Side-chain swaps in an antibody Fv designed against a Rhodobacterales DUF6455 domain-containing protein

Target, the DUF6455 protein or one domain of it: MKPLGDPNEHYWRVQRMAKAVGSDLAAAQTEGRLSDQDWADMVTRCRGCSVTCACSDWLDRAEMDGRTRDSAIPGCENKLVFPKL

Starting Fv, VH and VL: VH: EVQLVESGGGLVQPGGSLRLSCEASEITFEDYFMNWVRQAPGKGLEWVSIIDSFGFTNYADSVKGRFTISRDNSKNTMYLQMNSLRAEDTAVYYCARFDYDDYSVFWGQGTLVTVSS VL: QSVLTQPPSVSAAPGQKVTISCSGSSSIKGFGSVSWYQQLPGTAPKLLIYDDNKRPSGIPDRFSGSKSGTSATLGITGLQTGDEADYYCGTIFLFPFGAVFGGGTKLTVL

Predicted structure:
Amino acid sequence: MKPLGDPNEHYWRVQRMAKAVGSDLAAAQTEGRLSDQDWADMVTRCRGCSVTCACSDWLDRAEMDGRTRDSAIPGCENKLVFPKL
Amino acid sequence: EVQLVESGGGLVQPGGSLRLSCEASEITFEDYFMNWVRQAPGKGLEWVSIIDSFGFTNYADSVKGRFTISRDNSKNTMYLQMNSLRAEDTAVYYCARFDYDDYSVFWGQGTLVTVSS
Amino acid sequence: QSVLTQPPSVSAAPGQKVTISCSGSSSIKGFGSVSWYQQLPGTAPKLLIYDDNKRPSGIPDRFSGSKSGTSATLGITGLQTGDEADYYCGTIFLFPFGAVFGGGTKLTVL
């Protein structure tokens, strides 16, 4: 069993992914659609990710071109969460 | 040169409300995480609240539900709305700017909140 | 009952060396970057060390920091009477998003 990834790195990775797919986490938090436990679960799922290198490259490209993506990278552990927020 | 100036402190009765402000000068405010940290007289530092560059927030358990942190990046200002104040909220309140790129921290000079009858 | 434990006080003579420890409890998840702060009486805290071992501009190299696992150390050499202050360690957690401080260490220069 591999240890979980660095929590600081994955905090940013979740925030960057949310922005890339147009999911407003701050609004979800304020409106009660994202609880503290939901957030902790999202970061923990991301820390278990097996595609971090591909994810980083994908996020870099999304940030460079500024175009909102329809969904997260294939293999993102939070892929199905972002649309529900 | 960075400056953080807190304001809005004062004397208030238990159950009352205050709104603190922290104004930053000469920097791009939106790129930083902002914090409130308090220090009761003769005591150590206690983290109160944080707001990240995306507007995402969290609070110490002792203030959850009573305090609300917010920011207005167009004014380089962070706020702390404090409701249902208690005597144990008496402290100097500091704003602190955290740079997430290098993890450096910059402190304001503090504003005193006194909660007393 | 701070999640970061510091000795309540340390002392040493002028010119000597002192270290101040900061130990995280097992309940801290993802012990992050450690910072050290100096608080002179009646003043705001001042950053001495950030990102475990880096010094901001204007902090002399007689202040040093290190971290191993959930333990961190502030080192001060060439003690001066002006170093008499309270010293705090602190860390930012991006998960579960927040910050925490040690209880503080009073340094006395005798």

The site is mostly helical. Target Y11 and W12 offer aromatic surfaces, flanked by polar N8 and Q15, while target Q29, L34 and W39 form an adjoining patch. Numbering is sequential along each chain. All structures and outcomes are computed predictions, and none is measured in a laboratory.

1. VH F56W, VH Y100F and VL L94V are made together in the starting design. VH F56 lies against target Q29, L34 and W39, and VH Y100 against W12. VL L94 touches target N8, Y11 and W12, with a backbone hydrogen bond to N8. The mutant is predicted to bind worse and is dropped. It cannot be placed reliably on the target, and no single swap can be blamed.

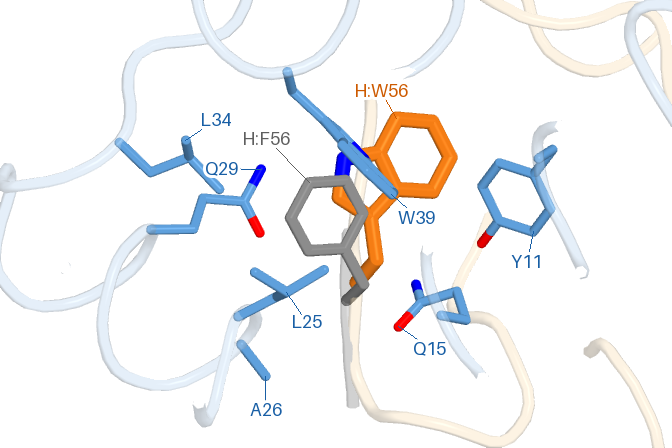
VH F56W, with the old side chain in gray, the new one in orange and target residues, including Q29, L34 and W39, in blue. Here and below, any dashes link polar atoms that lie close in one sampled model; a bond that most other predictions lack is treated as absent in the text.

2. VL F97L replaces a CDR-L3 ring that rests on target Y11. Predicted affinity is about the same, so the starting design stays. Leucine only grazes Y11, which suggests that this ring contact contributes little.

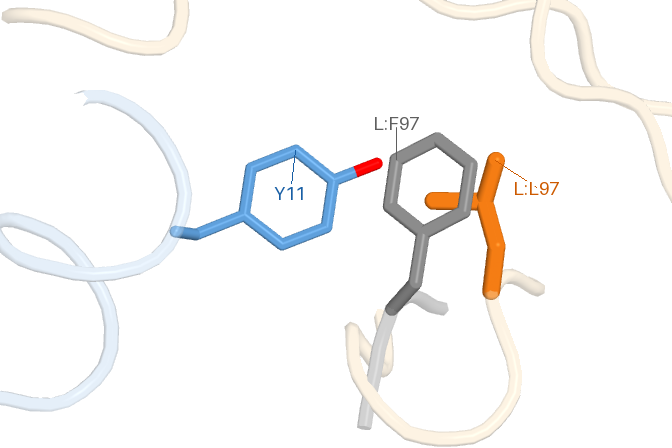
VL F97L beside target Y11.

3. VL L94A shortens the CDR-L3 leucine that meets target N8, Y11 and W12. Predicted affinity decreases, and the leucine is kept. The mutant's position is uncertain, but a methyl group plausibly covers too little of the target's rings.

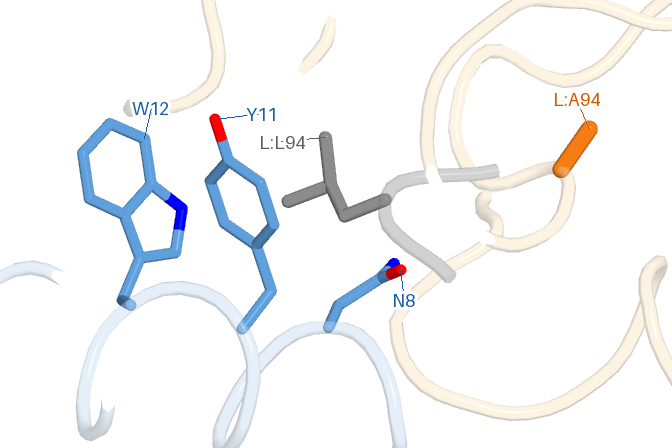
VL L94A overlaid on the earlier design's pose, with target N8, Y11 and W12.

4. VH F33Y adds a hydroxyl to the CDR-H1 ring lying against target Y11 and W12. This mutant is predicted to bind worse than the starting design and is set aside. No dependable pose emerges. One possibility is that the hydroxyl lacks room or a hydrogen-bond partner among the rings.

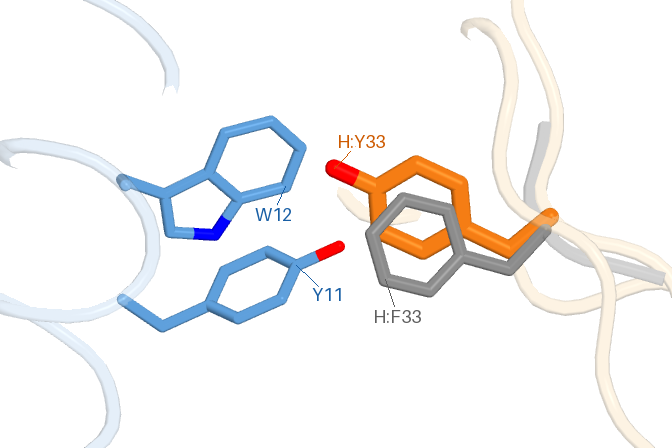
VH F33Y overlaid on the earlier design's pose, with target Y11 and W12.

5. VH F54K puts lysine in place of a CDR-H2 phenylalanine that contacts target W12 and Q15. Predicted affinity is lower, so phenylalanine stays. The new contacts are uncertain, though a flexible, charged side chain probably covers tryptophan less well than a flat ring does.

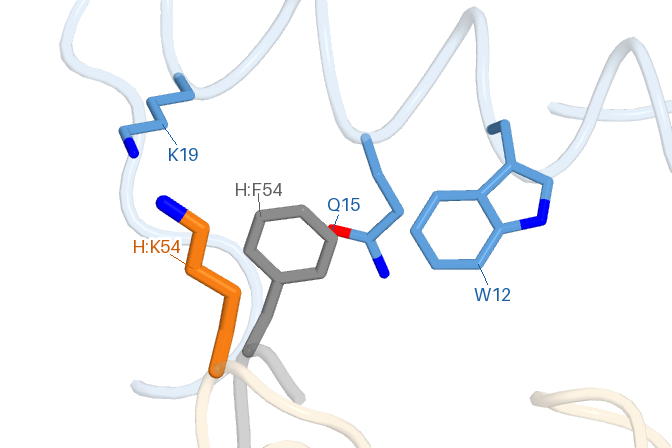
VH F54K overlaid on the earlier design's pose, with target W12, Q15 and K19.

6. VL I92Y changes a CDR-L3 residue with no consistent target contact. Predicted affinity is essentially unchanged, and the swap is not kept. VH F54 picks up target K19, but the tyrosine itself finds no lasting partner, which may be why it matters little.

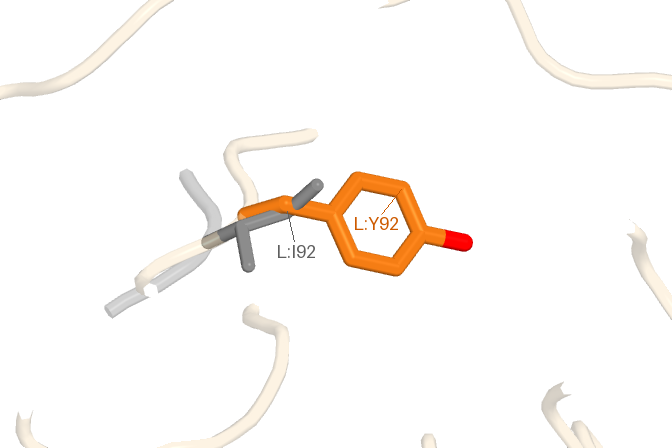
VL I92Y, with no target residue near enough to be drawn.

7. VH D31F and VH Y32V in CDR-H1 are combined with VL F93L in CDR-L3. None of the old residues engages the target consistently. Predicted affinity increases greatly, and this mutant becomes the best design so far. VH F31 lies against target W12 and R16, VH V32 brushes W12, and VL L93 has no regular contact. VH D52 and S53 also reach target W12 and VH F54 reaches R16, while VL F95 loses target V43. Fuller burial of the tryptophan is a likely reason, and an aromatic ring also suits arginine's flat end group, but no mutant separates the three swaps.

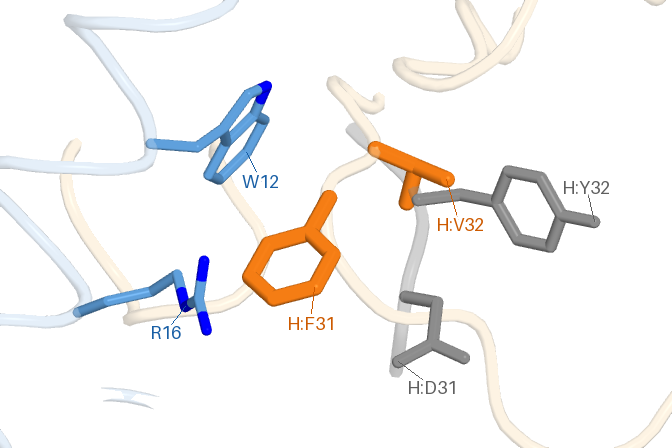
VH D31F and Y32V near target W12 and R16, with the old binder overlaid on the new pose.

8. VH D52V and VH Y100G are made in this new background. VH D52, in CDR-H2, hydrogen-bonds to target Y11 and Q15 and sits against Y11 and W12. VH Y100, in CDR-H3, now covers target N8, E9 and W12. The mutant is predicted to bind far worse and is discarded. Valine scarcely reaches target Q15, glycine makes a backbone hydrogen bond to W12, and VH S53 and F54 lose their packing against W12. The missing aspartate hydrogen bonds and the missing ring may both contribute.

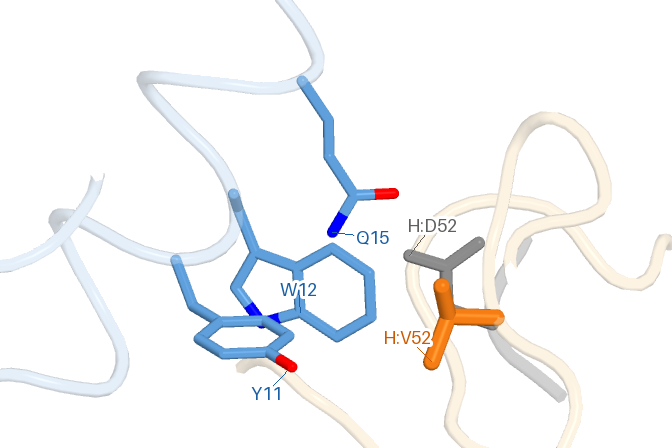
VH D52V with target Y11, W12 and Q15.

9. VH S53K and VH F54Y alter neighbors in CDR-H2. The serine touches target W12, and the phenylalanine spans W12, Q15, R16 and K19. Predicted affinity is lower than for the best design so far, and neither swap is kept. Lysine only skims target W12, while tyrosine retains the old contacts except R16. Looser packing, or added positive charge near target R16 and K19, could be responsible.

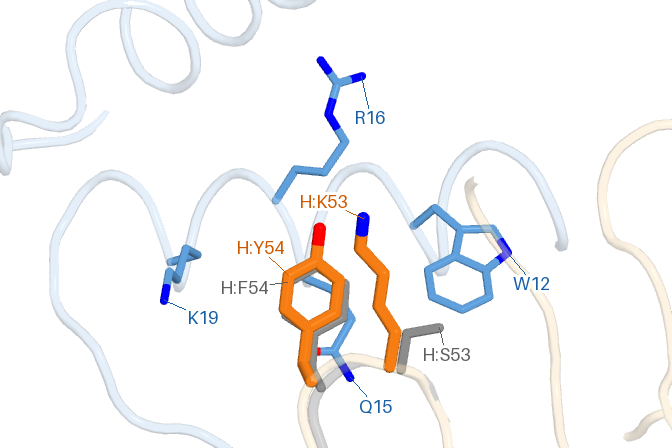
VH S53K and F54Y with target W12, Q15, R16 and K19.

10. VL L94V is now made alone, in a design where the leucine contacts target Y11 and V43. Predicted affinity holds about level, and leucine stays. Valine keeps target V43 but gives up Y11, so a smaller branched side chain seems sufficient in this background.

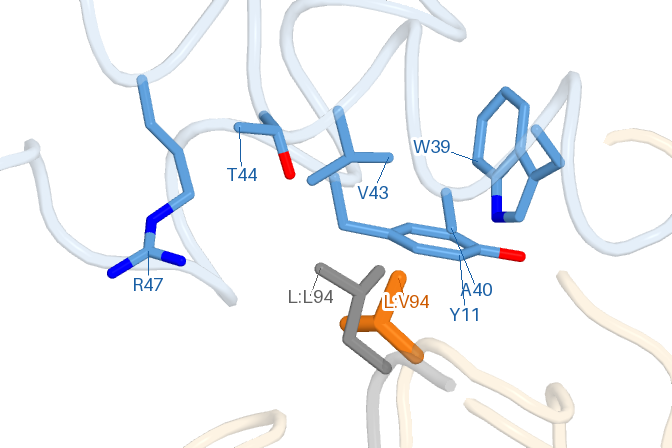
VL L94V with target residues including Y11, A40 and V43.

11. VL F97V trades the ring on target Y11 for a short branched side chain. The mutant is predicted to bind about as well as the best design so far and is not adopted. Valine hardly meets Y11, while VH F56 gains target A26, VL F95 gains V43 and VL P96 gains D36. These gains may compensate, although the similar result with leucine suggests that the ring is dispensable.

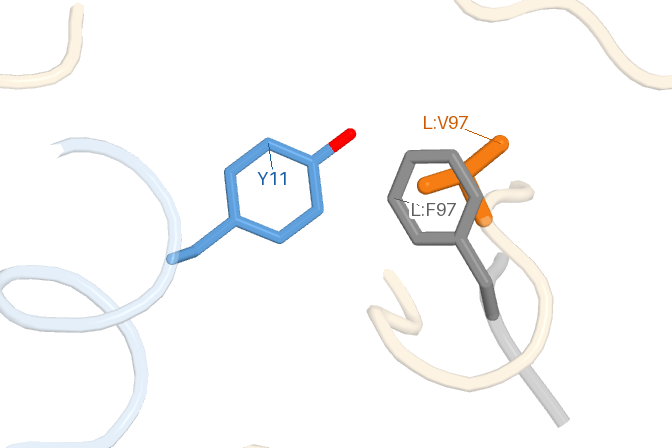
VL F97V beside target Y11.

12. VH Y103K replaces a CDR-H3 tyrosine that at this stage hydrogen-bonds to target D6 and rests on N8. Predicted affinity is higher, making this the best design so far. The lysine forms a salt bridge with target D6, and pairing opposite charges probably outweighs the contacts the tyrosine supplied.

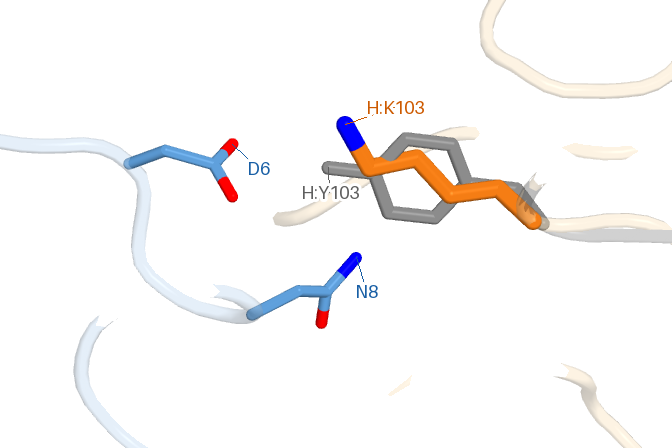
VH Y103K with target D6 and N8.

13. VH F31V is paired with VL S33N in CDR-L1. The phenylalanine covers target W12 and R16, and the serine lightly touches target N8. Predicted affinity decreases, so both swaps are dropped. Valine holds target W12 but not R16, asparagine grazes D6 and N8, and VH K103 loses its salt bridge to D6. The shorter reach of valine or the disturbance near D6 could each explain the result.

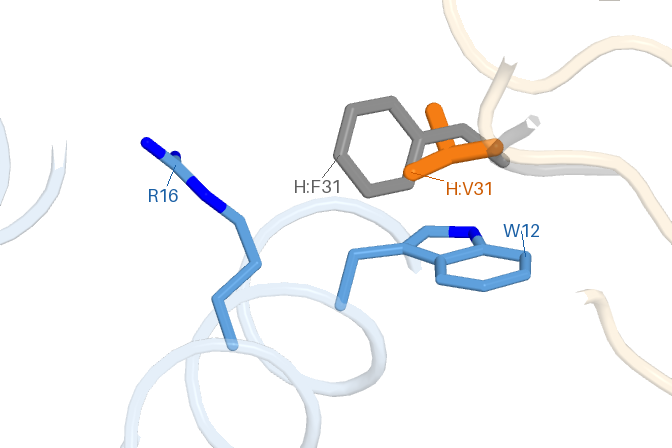
VH F31V with target W12 and R16.

14. VH F56L in CDR-H2 is combined with VH F98W in CDR-H3. VH F56 now contacts target L25, A26, Q29, L34 and W39, whereas VH F98 has no stable target contact. The mutant is predicted to bind better and is carried forward as the best design so far. Leucine keeps target L25, Q29 and W39, and tryptophan gains no lasting partner. VH T57 regains a hydrogen bond to target Q29 and VL L94 reaches A40, but VH F54 loses R16 and VH K103 loses its salt bridge. These mixed changes do not clearly explain the gain. Leucine may fit the patch more comfortably, or tryptophan may support the loops from within.

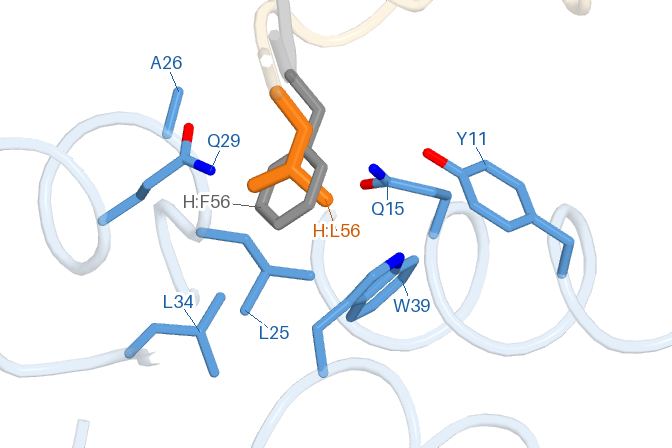
VH F56L with target residues including L25, Q29, L34 and W39.

15. VH D52G and VH Y100I replace the aspartate hydrogen-bonded to target Y11 and Q15 and the tyrosine lying over target N8, E9 and W12. Predicted affinity is far lower, and the mutant is discarded. Its placement is too uncertain to assign contacts. Glycine cannot make side-chain hydrogen bonds and isoleucine has no flat ring, so either swap may be costly.

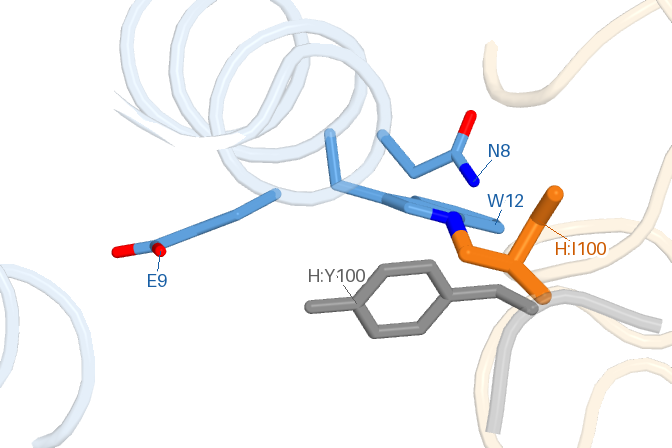
VH Y100I with target N8, E9 and W12.

16. VH T57I in CDR-H2 accompanies VL K29S and VL S33G in CDR-L1. The threonine makes backbone and side-chain hydrogen bonds to target Q29, VL K29 has no regular contact, and VL S33 brushes target N8. Predicted affinity is about the same, and the best design so far stands. Isoleucine preserves the backbone bond, and neither new VL residue engages the target consistently. The threonine hydroxyl therefore appears to add little.

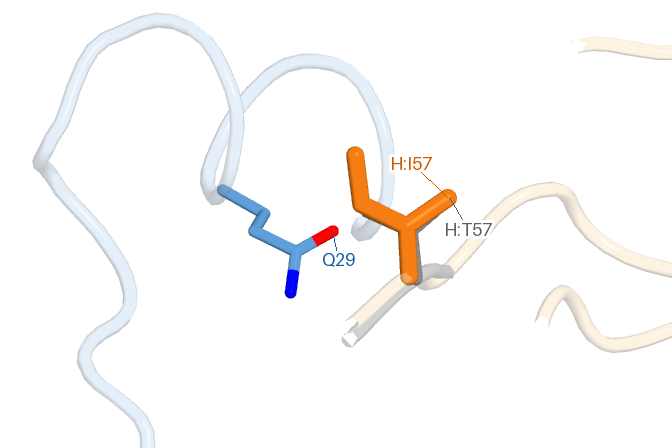
VH T57I beside target Q29.

17. VH D52S changes only the aspartate that hydrogen-bonds to target Y11 and Q15 and sits against Y11 and W12. Predicted affinity decreases sharply, and aspartate is retained. Serine keeps the bond to target Q15 and the contact with W12 but loses Y11 entirely, while VH F54 gains target R16 and VH L56 gains Q15. Serine is probably too short to bridge both partners as a carboxylate can, consistent with the large losses in the mutants carrying valine or glycine here.

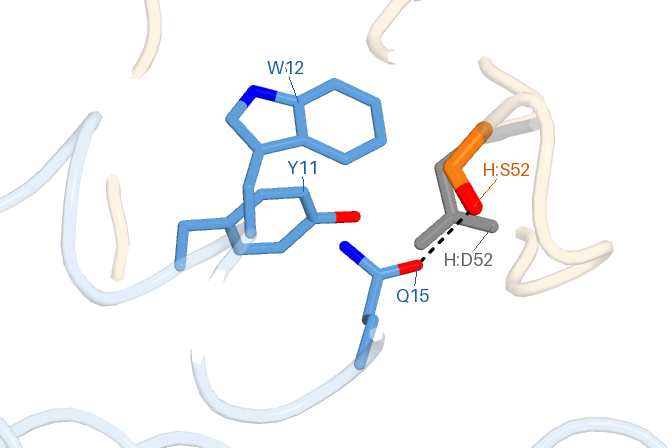
VH D52S with target Y11, W12 and Q15.

The best design overall carries VH D31F, Y32V, F56L, F98W and Y103K, together with VL F93L. It is predicted to bind far better than the starting design, and its interface is modelled with moderate confidence.

Final Fv: VH: EVQLVESGGGLVQPGGSLRLSCEASEITFEFVFMNWVRQAPGKGLEWVSIIDSFGLTNYADSVKGRFTISRDNSKNTMYLQMNSLRAEDTAVYYCARWDYDDKSVFWGQGTLVTVSS VL: QSVLTQPPSVSAAPGQKVTISCSGSSSIKGFGSVSWYQQLPGTAPKLLIYDDNKRPSGIPDRFSGSKSGTSATLGITGLQTGDEADYYCGTILLFPFGAVFGGGTKLTVL

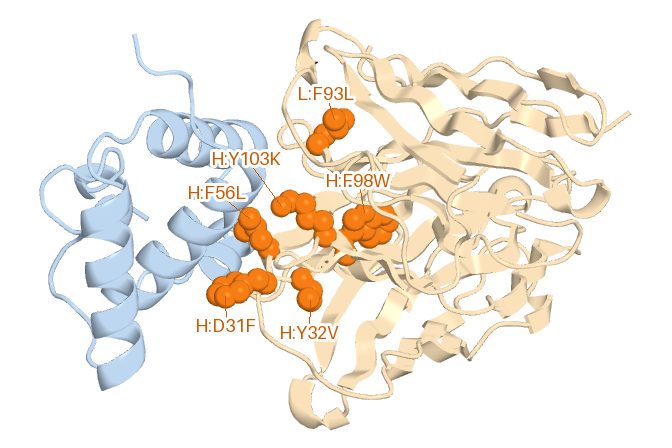
The final complex, with the target in pale blue, the binder in pale orange and side chains that differ from the start as orange spheres.

The predictions favor a binder that surrounds target Y11 and W12 with aromatic side chains and supplies hydrogen-bond partners for Y11 and Q15. The clearest preference is aspartate at VH 52. Around it, they favor phenylalanine at VH 33 and 54, along with phenylalanine at VH 31 and tyrosine at VH 100, although the evidence for the latter pair comes only from combined swaps.

Toward the edges, leucine at VH 56 suits target L25, Q29 and W39, at least alongside tryptophan at VH 98. Lysine is favored over tyrosine at VH 103, near target D6, though in the final model it rests on N8 without the salt bridge. VL 94 appears to need a branched hydrophobic side chain, while VL 97 tolerates smaller nonpolar residues and VH 57 can hold target Q29 through a backbone bond alone. The predictions argue against replacing VH D52, adding a hydroxyl at VH 33, putting lysine at VH 54 or cutting VL 94 back to alanine.